The target is UPF0311 protein C8K61_102486 from Pseudomonas.

Target sequence: MPEPTLQLAMYLSVQIGSGISRGRTELGERIDYPILGGRFAGPGLEGVVPGGGADYYLELDDGTGVLDANYQLHCDDGAVIGVRNRGLLRLTEKGQRLAQSQWPIPEHEYRCRCTPQFTTDSPRYQWLTQHLFLGVVTYPAEHGVWIECYRVD

Starting minibinder sequence: SEAEEEHRFWVIAADIVIDLLEPLFDDDESRRRLEEFRRRMEALLRRLREIIDAAEDGEITEEQQAEIDRLAELMHEAIRDFIDQARELAQR

All structures and binding effects here are computed rather than measured, so they may be mistaken.

What happens when the binder takes two replacements, aspartate 15 to alanine in helix 1 and alanine 86 to glutamate in helix 3?

Prediction: The modelled interaction is about as strong as before, and the starting design remains the running best. Ala15 gives up a salt bridge to the target's Arg39, but the binder's Asp19 forms one with that arginine, which may compensate. Position 86 has no lasting contact with the target in either form.

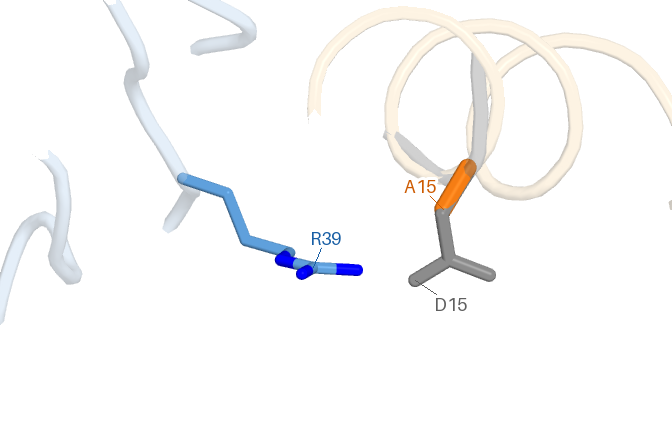
Aspartate 15 to alanine beside the target's Arg39, with the old side chain in gray, the new one in orange and target residues in blue. Here and below, any dashes link polar atoms that lie close in one sampled model; only those that persist from model to model count as bonds in the text.

How does the binder fare with isoleucine 12 to glycine and alanine 13 to threonine, both in helix 1?

Prediction: It is expected to be a far weaker binder, and the pair is dropped. Originally Ile12 rests against the target's Ala41 and Glu46, and Ala13 against its Tyr11. The variant cannot be placed reliably on the target. Glycine may loosen the helix and threonine may crowd the tyrosine, but this round cannot separate the two effects.

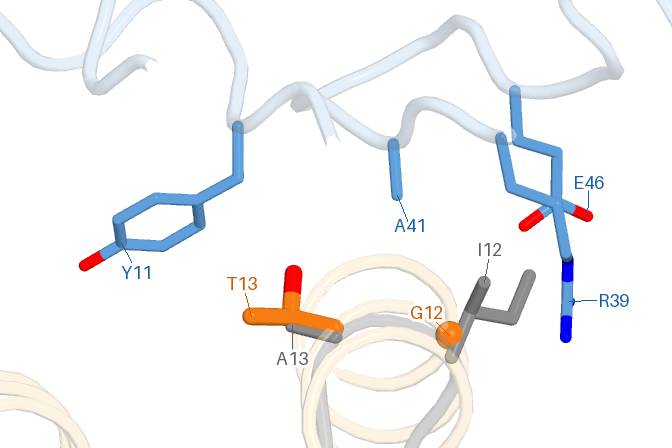
Isoleucine 12 to glycine and alanine 13 to threonine, with the target's Tyr11, Arg39, Ala41 and Glu46.

What does phenylalanine 9 to methionine do in helix 1?

Prediction: It is predicted to diminish binding, so Phe9 stays. The ring lies against the target's Leu8, Tyr11, Ala41, Gly42 and Pro43. Methionine keeps all of these except Leu8, and the binder's Glu5 gains contact with Pro43. A slim, flexible chain probably covers this largely nonpolar patch less well than a broad ring.

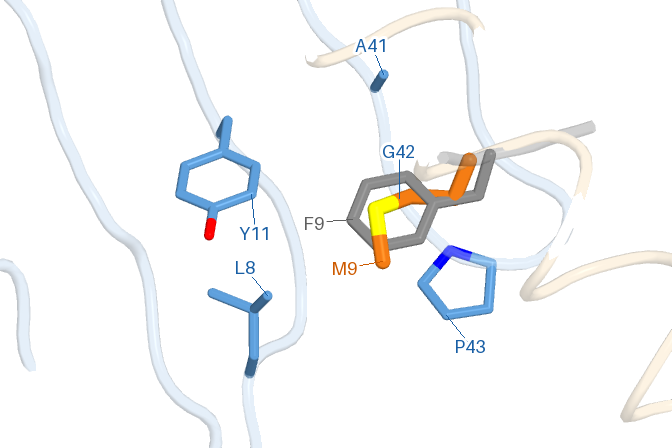
Phenylalanine 9 to methionine among the target's Leu8, Tyr11, Ala41, Gly42 and Pro43.

And one position along, what comes of tryptophan 10 to glutamate?

Prediction: The modelled interaction gets much weaker, and Trp10 is retained. Tryptophan leans on the target's Tyr11, whereas glutamate finds no steady partner. The binder's Glu5, Arg8 and Leu20 also lose packing against the target's Gly44, Glu46 and Trp146, respectively, although its Asp19 gains a salt bridge to the target's Arg39. Trading a large aromatic group for a charge seems to disturb how the whole helix sits.

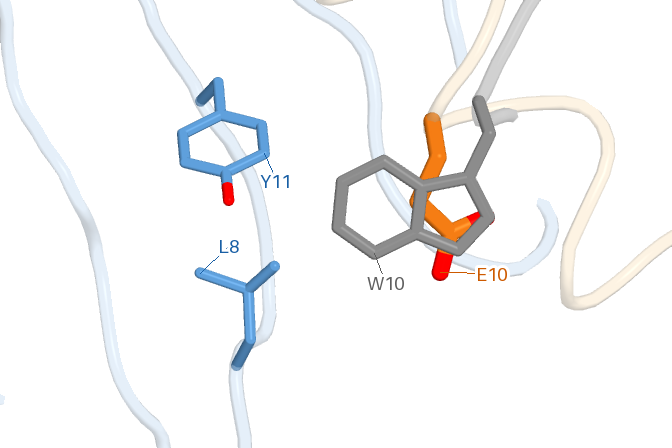
Tryptophan 10 to glutamate near the target's Leu8 and Tyr11.

Does isoleucine 16 to leucine, also in helix 1, make a difference?

Prediction: The variant is a poorer predicted binder and is set aside. Both side chains touch the target's Arg39, Phe40 and Trp146, and the binder's Asp19 adds a salt bridge to Arg39, so the contacts do not explain the decline. The two isomers branch at different carbons, and isoleucine may simply fit more closely.

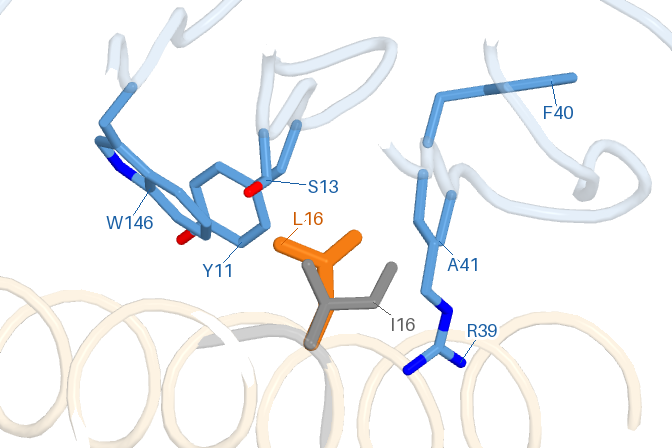
Isoleucine 16 to leucine, with target residues including Arg39, Phe40 and Trp146.

What follows from glutamate 5 to isoleucine, near the start of helix 1?

Prediction: Expected binding is essentially unchanged, and the running best keeps Glu5. Contact shifts from the target's Gly44 to its Pro43, while the binder's Ile16 picks up the target's Ala41. This loop appears to accept either a charged or a nonpolar neighbour.

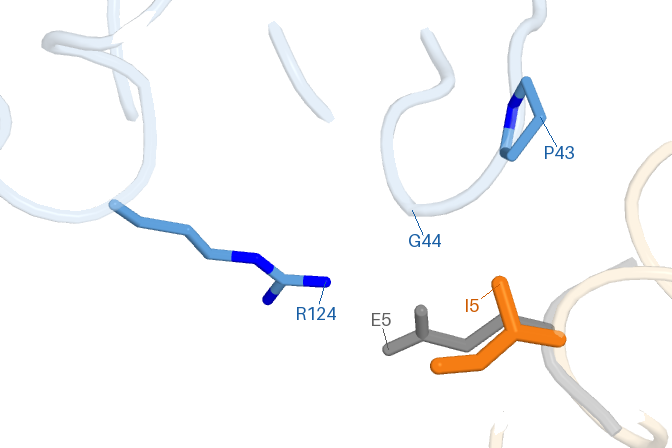
Glutamate 5 to isoleucine beside the target's Pro43, Gly44 and Arg124.

How do arginine 8 to lysine and valine 17 to glutamate act together in helix 1?

Prediction: They are predicted to diminish binding sharply, and neither is kept. In the running best, Arg8 forms a salt bridge with the target's Glu46 and Val17 touches its Trp146. The variant has no dependable bound arrangement. Lysine preserves a charge while glutamate brings one to a nonpolar contact, making Glu17 the likelier cause, though this round alone cannot show it.

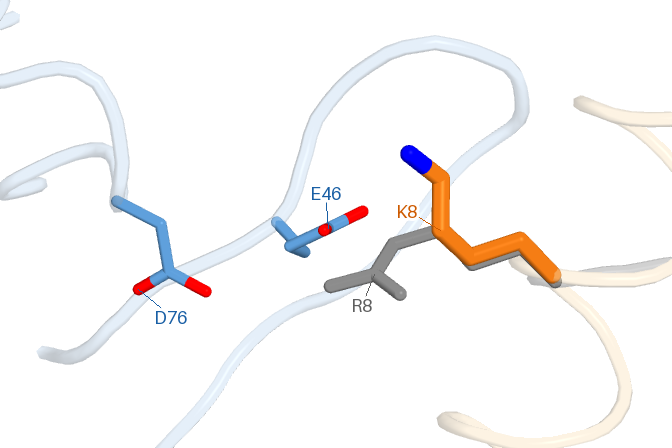
Arginine 8 to lysine near the target's Glu46 and Asp76, with the variant laid onto the running best's pose.

Over in helix 3, what is the effect of isoleucine 79 to tryptophan?

Prediction: A much weaker binder is expected, so Ile79 stays. Isoleucine sits against the target's Tyr11, and with tryptophan no trustworthy placement emerges. Both residues are hydrophobic, which suggests that the trouble is a lack of room for the bulky double ring.

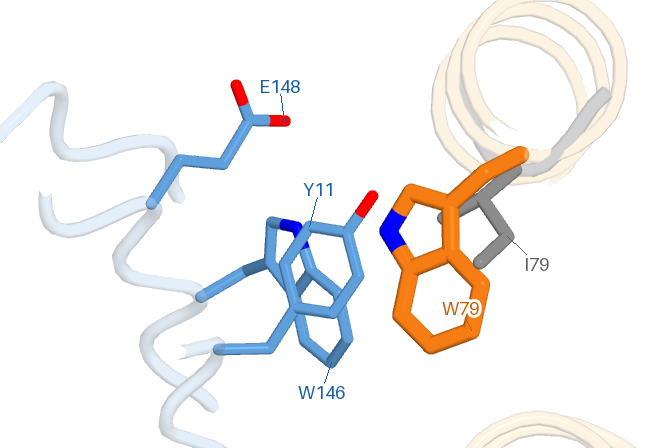
Isoleucine 79 to tryptophan, overlaid on the running best's pose, with the target's Tyr11, Trp146 and Glu148.

What if helix 3 takes histidine 76 to arginine along with arginine 87 to tyrosine?

Prediction: The modelled interaction holds about level, and the pair is not adopted. The binder's position 76 trades hydrogen bonds to the target's Tyr11 and Tyr150 for contact with its Leu8. Position 87 loses a salt bridge to the target's Glu107, but the tyrosine lies along Glu107, Thr138, Tyr139 and Pro140 and hydrogen bonds to Tyr110 and the Tyr139 backbone, all on the target. The binder's Gln91 also gains a hydrogen bond to the target's Gln102. Gains and losses may cancel.

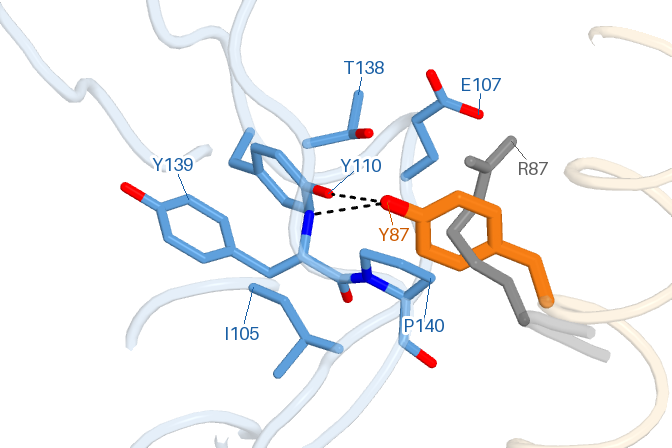
Arginine 87 to tyrosine among the target's Ile105, Glu107, Tyr110, Thr138, Tyr139 and Pro140.

Back in helix 1, how does aspartate 15 to glutamine turn out?

Prediction: The modelled interaction gets weaker, and Asp15 remains. Neutral glutamine loses the salt bridge and only grazes the target's Arg39, which pairs with the binder's Asp19 instead. The same exchange comes at no apparent cost in the round combining Ala15 with Glu86, so the lost bridge alone does not explain this result.

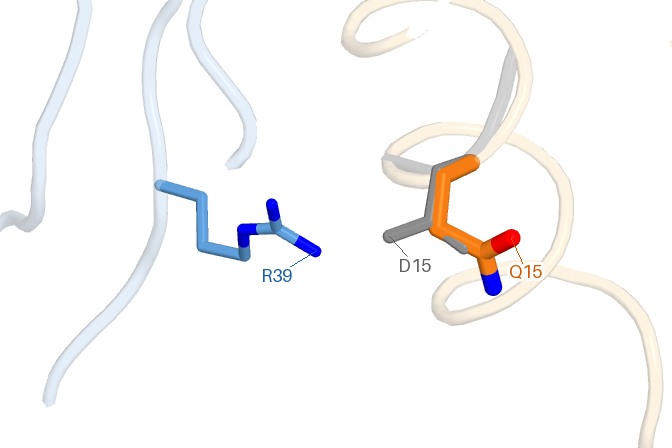
Aspartate 15 to glutamine beside the target's Arg39.

What about leucine 24 to isoleucine, farther along helix 1?

Prediction: Computed binding hardly moves, and Leu24 is left in place. Leucine just brushes the target's Pro140, and isoleucine makes similarly faint contact with Pro140 and Ala141. Branching probably matters little at this fringe of the interface.

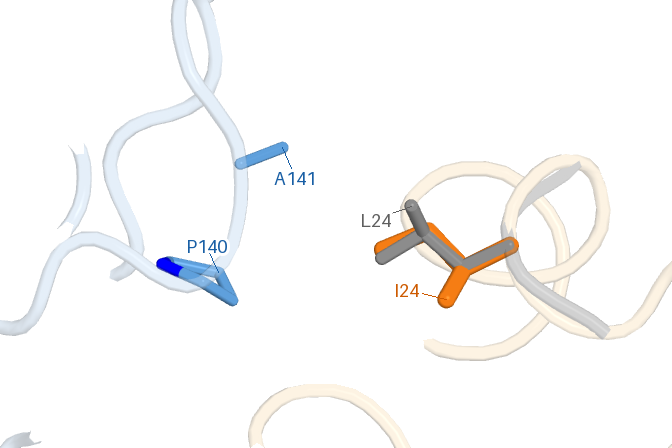
Leucine 24 to isoleucine near the target's Pro140 and Ala141.

Where do phenylalanine 9 to leucine in helix 1 and aspartate 84 to lysine in helix 3 lead?

Prediction: The result is a far poorer predicted binder, and both are discarded. Leu9 still touches the target's Ala41, Gly42 and Pro43 but not its Leu8 or Tyr11, and the binder's Glu5 leaves the target's Gly44. Lys84 removes a like-charge encounter with the target's Glu107 without finding a stable partner. The missing ring is a plausible cause, given the methionine result, but lysine may contribute.

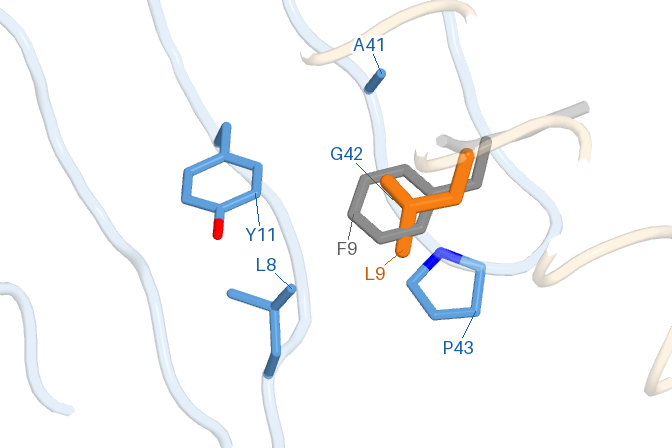
Phenylalanine 9 to leucine among the target's Leu8, Tyr11, Ala41, Gly42 and Pro43.

What happens when arginine 8 to methionine accompanies phenylalanine 9 to methionine?

Prediction: The pair is predicted to diminish binding greatly and is not carried forward. Met9 again misses the target's Leu8, Met8 loses arginine's salt bridge and packing with the target's Glu46, and the binder's Leu20 slips off the target's Trp146. Since Met9 alone costs less, removing the positive side chain at position 8 likely adds to the damage.

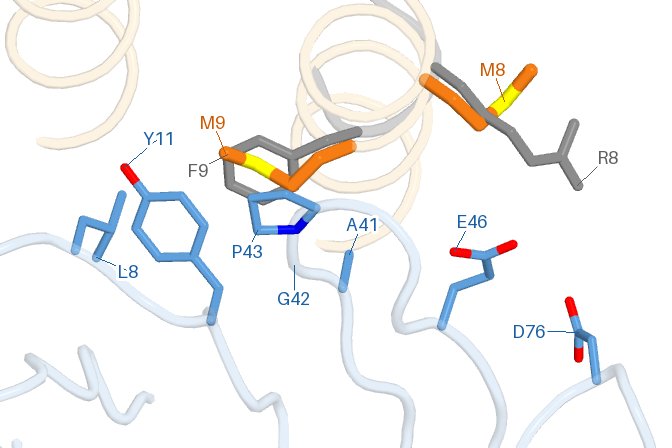
Arginine 8 to methionine and phenylalanine 9 to methionine, with target residues including Leu8, Tyr11, Pro43 and Glu46.

How does arginine 8 to lysine behave by itself?

Prediction: It is expected to bind about equally well, and the running best keeps Arg8. Lysine packs less against the target's Glu46 but preserves the salt bridge, so charge seems to be what counts. This also points to Glu17 as the main problem in the earlier pairing.

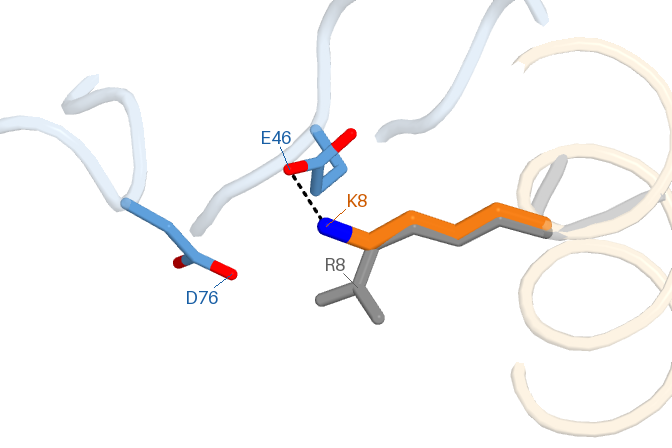
Arginine 8 to lysine beside the target's Glu46 and Asp76.

What does isoleucine 12 to valine bring to helix 1?

Prediction: The modelled interaction gets stronger, and this variant becomes the running best. Val12 keeps contact with the target's Ala41 but no longer reaches its Glu46. The binder's Ile16 now touches Ala41 as well, while its Arg8 stops packing against Glu46. A side chain one carbon smaller may let the helix settle more comfortably. The round with Gly12 and Thr13 cautions against assuming that smaller still would help.

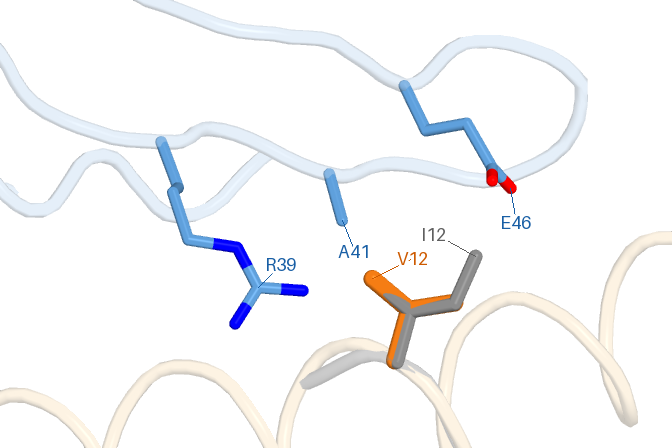
Isoleucine 12 to valine with the target's Arg39, Ala41 and Glu46.

With Val12 in place, what is the effect of histidine 76 to serine in helix 3?

Prediction: This is expected to be a weaker binder, so His76 stays. Histidine presses on the target's Tyr11 and hydrogen bonds to its Tyr11 and Tyr150, whereas serine scarcely reaches Tyr11. The binder's Arg80 gains a hydrogen bond to Tyr150 but loses a salt bridge to the target's Glu107. Serine is probably too short, while the arginine tried earlier with Tyr87 at least reaches the target's Leu8.

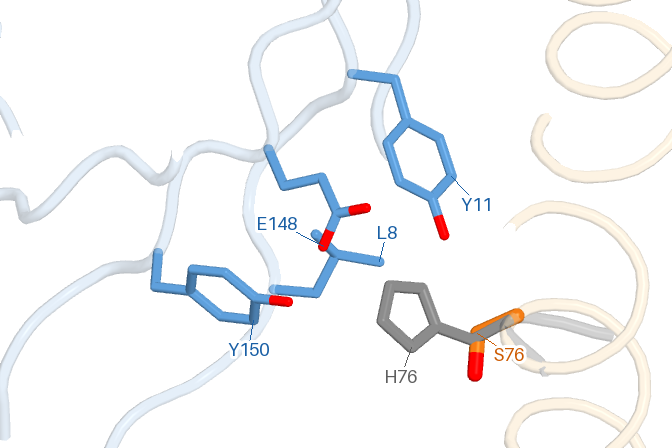
Histidine 76 to serine near the target's Leu8, Tyr11, Glu148 and Tyr150.

How does the running best respond to alanine 13 to tyrosine in helix 1?

Prediction: It becomes a much poorer predicted binder, and Ala13 is retained. Alanine's methyl group sits against the target's Tyr11, and the tyrosine variant yields no reliable complex. Space here is probably tight, a reading that also fits the round containing Thr13.

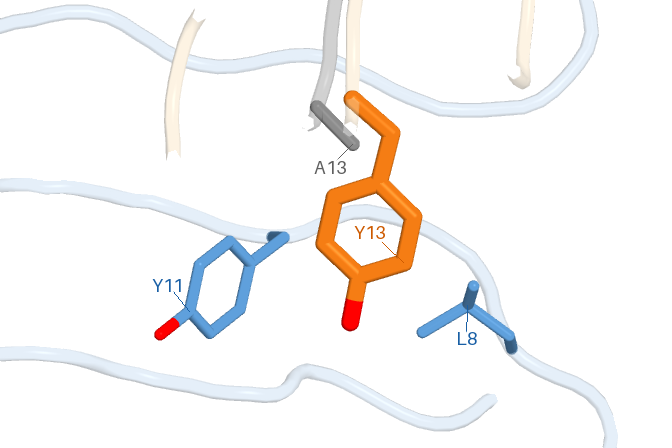
Alanine 13 to tyrosine beside the target's Leu8 and Tyr11.

What comes of leucine 20 to phenylalanine in helix 1 together with arginine 87 to asparagine in helix 3?

Prediction: The pair is predicted to boost binding, and both join the running best. Where Leu20 touches the target's Trp146, Phe20 also spreads over its Ser13, Pro140, Gly144 and Val145. Asn87 gives up arginine's salt bridge to the target's Glu107, instead hydrogen bonding to the target backbone at Ile105 and Glu107 and touching Pro140. The binder's Ile16, Ile83 and Ala90 gain contact with the target's Trp146, Pro140 and Pro104, respectively. Broader ring packing and short-range hydrogen bonds could both help, but neither replacement is tested alone.

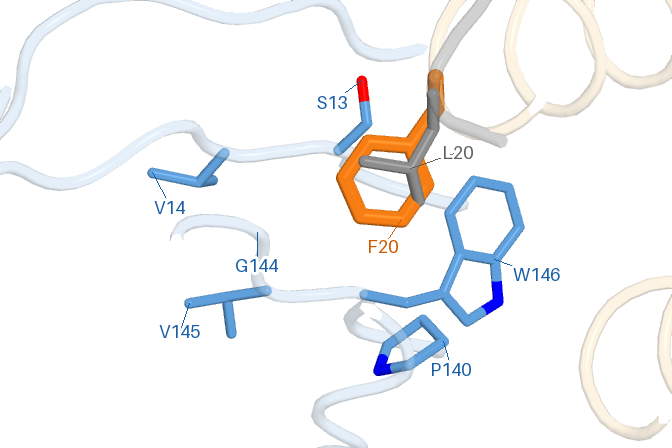
Leucine 20 to phenylalanine among the target's Ser13, Val14, Pro140, Gly144, Val145 and Trp146.

The best design overall carries isoleucine 12 to valine, leucine 20 to phenylalanine and arginine 87 to asparagine. It is expected to be a far stronger binder than the starting design, and its interface is modelled with confidence.

Final sequence: SEAEEEHRFWVVAADIVIDFLEPLFDDDESRRRLEEFRRRMEALLRRLREIIDAAEDGEITEEQQAEIDRLAELMHEAIRDFIDQANELAQR

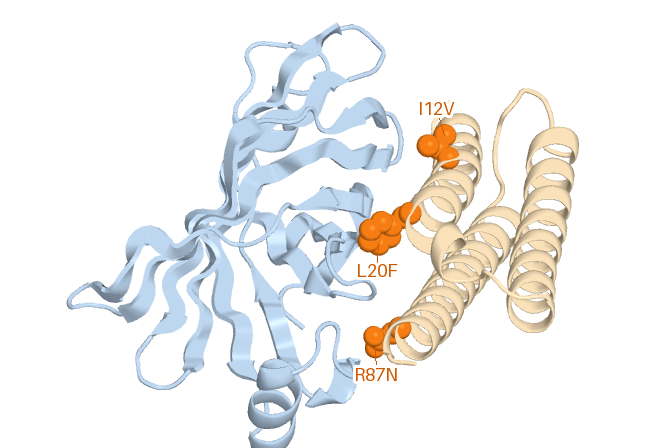
The whole final complex, with the target in pale blue, the binder in pale orange and the side chains that differ from the start as orange spheres.

The predictions favor a binder whose helices 1 and 3 fit closely around the target's Tyr11 and Trp146. On the binder, that means aromatic rings at Phe9 and Trp10, a small residue at Ala13, and branched nonpolar side chains at Val12, Ile16, Val17 and Ile79. Phe20 and Asn87 are favored as a pair, one supplying a broad ring and the other hydrogen bonds to the target backbone.

Around this core, the predictions favor a positive charge at binder position 8 for the target's Glu46, aspartate over glutamine at 15 near the target's Arg39, and histidine over serine at 76 beside the target's Tyr11. Binder positions 5 and 24 tolerate the replacements tried. The changes to avoid, as modelled, are removing the rings at 9 or 10, adding bulk at 13 or 79, using leucine at 16 and, probably, putting a negative charge at 17.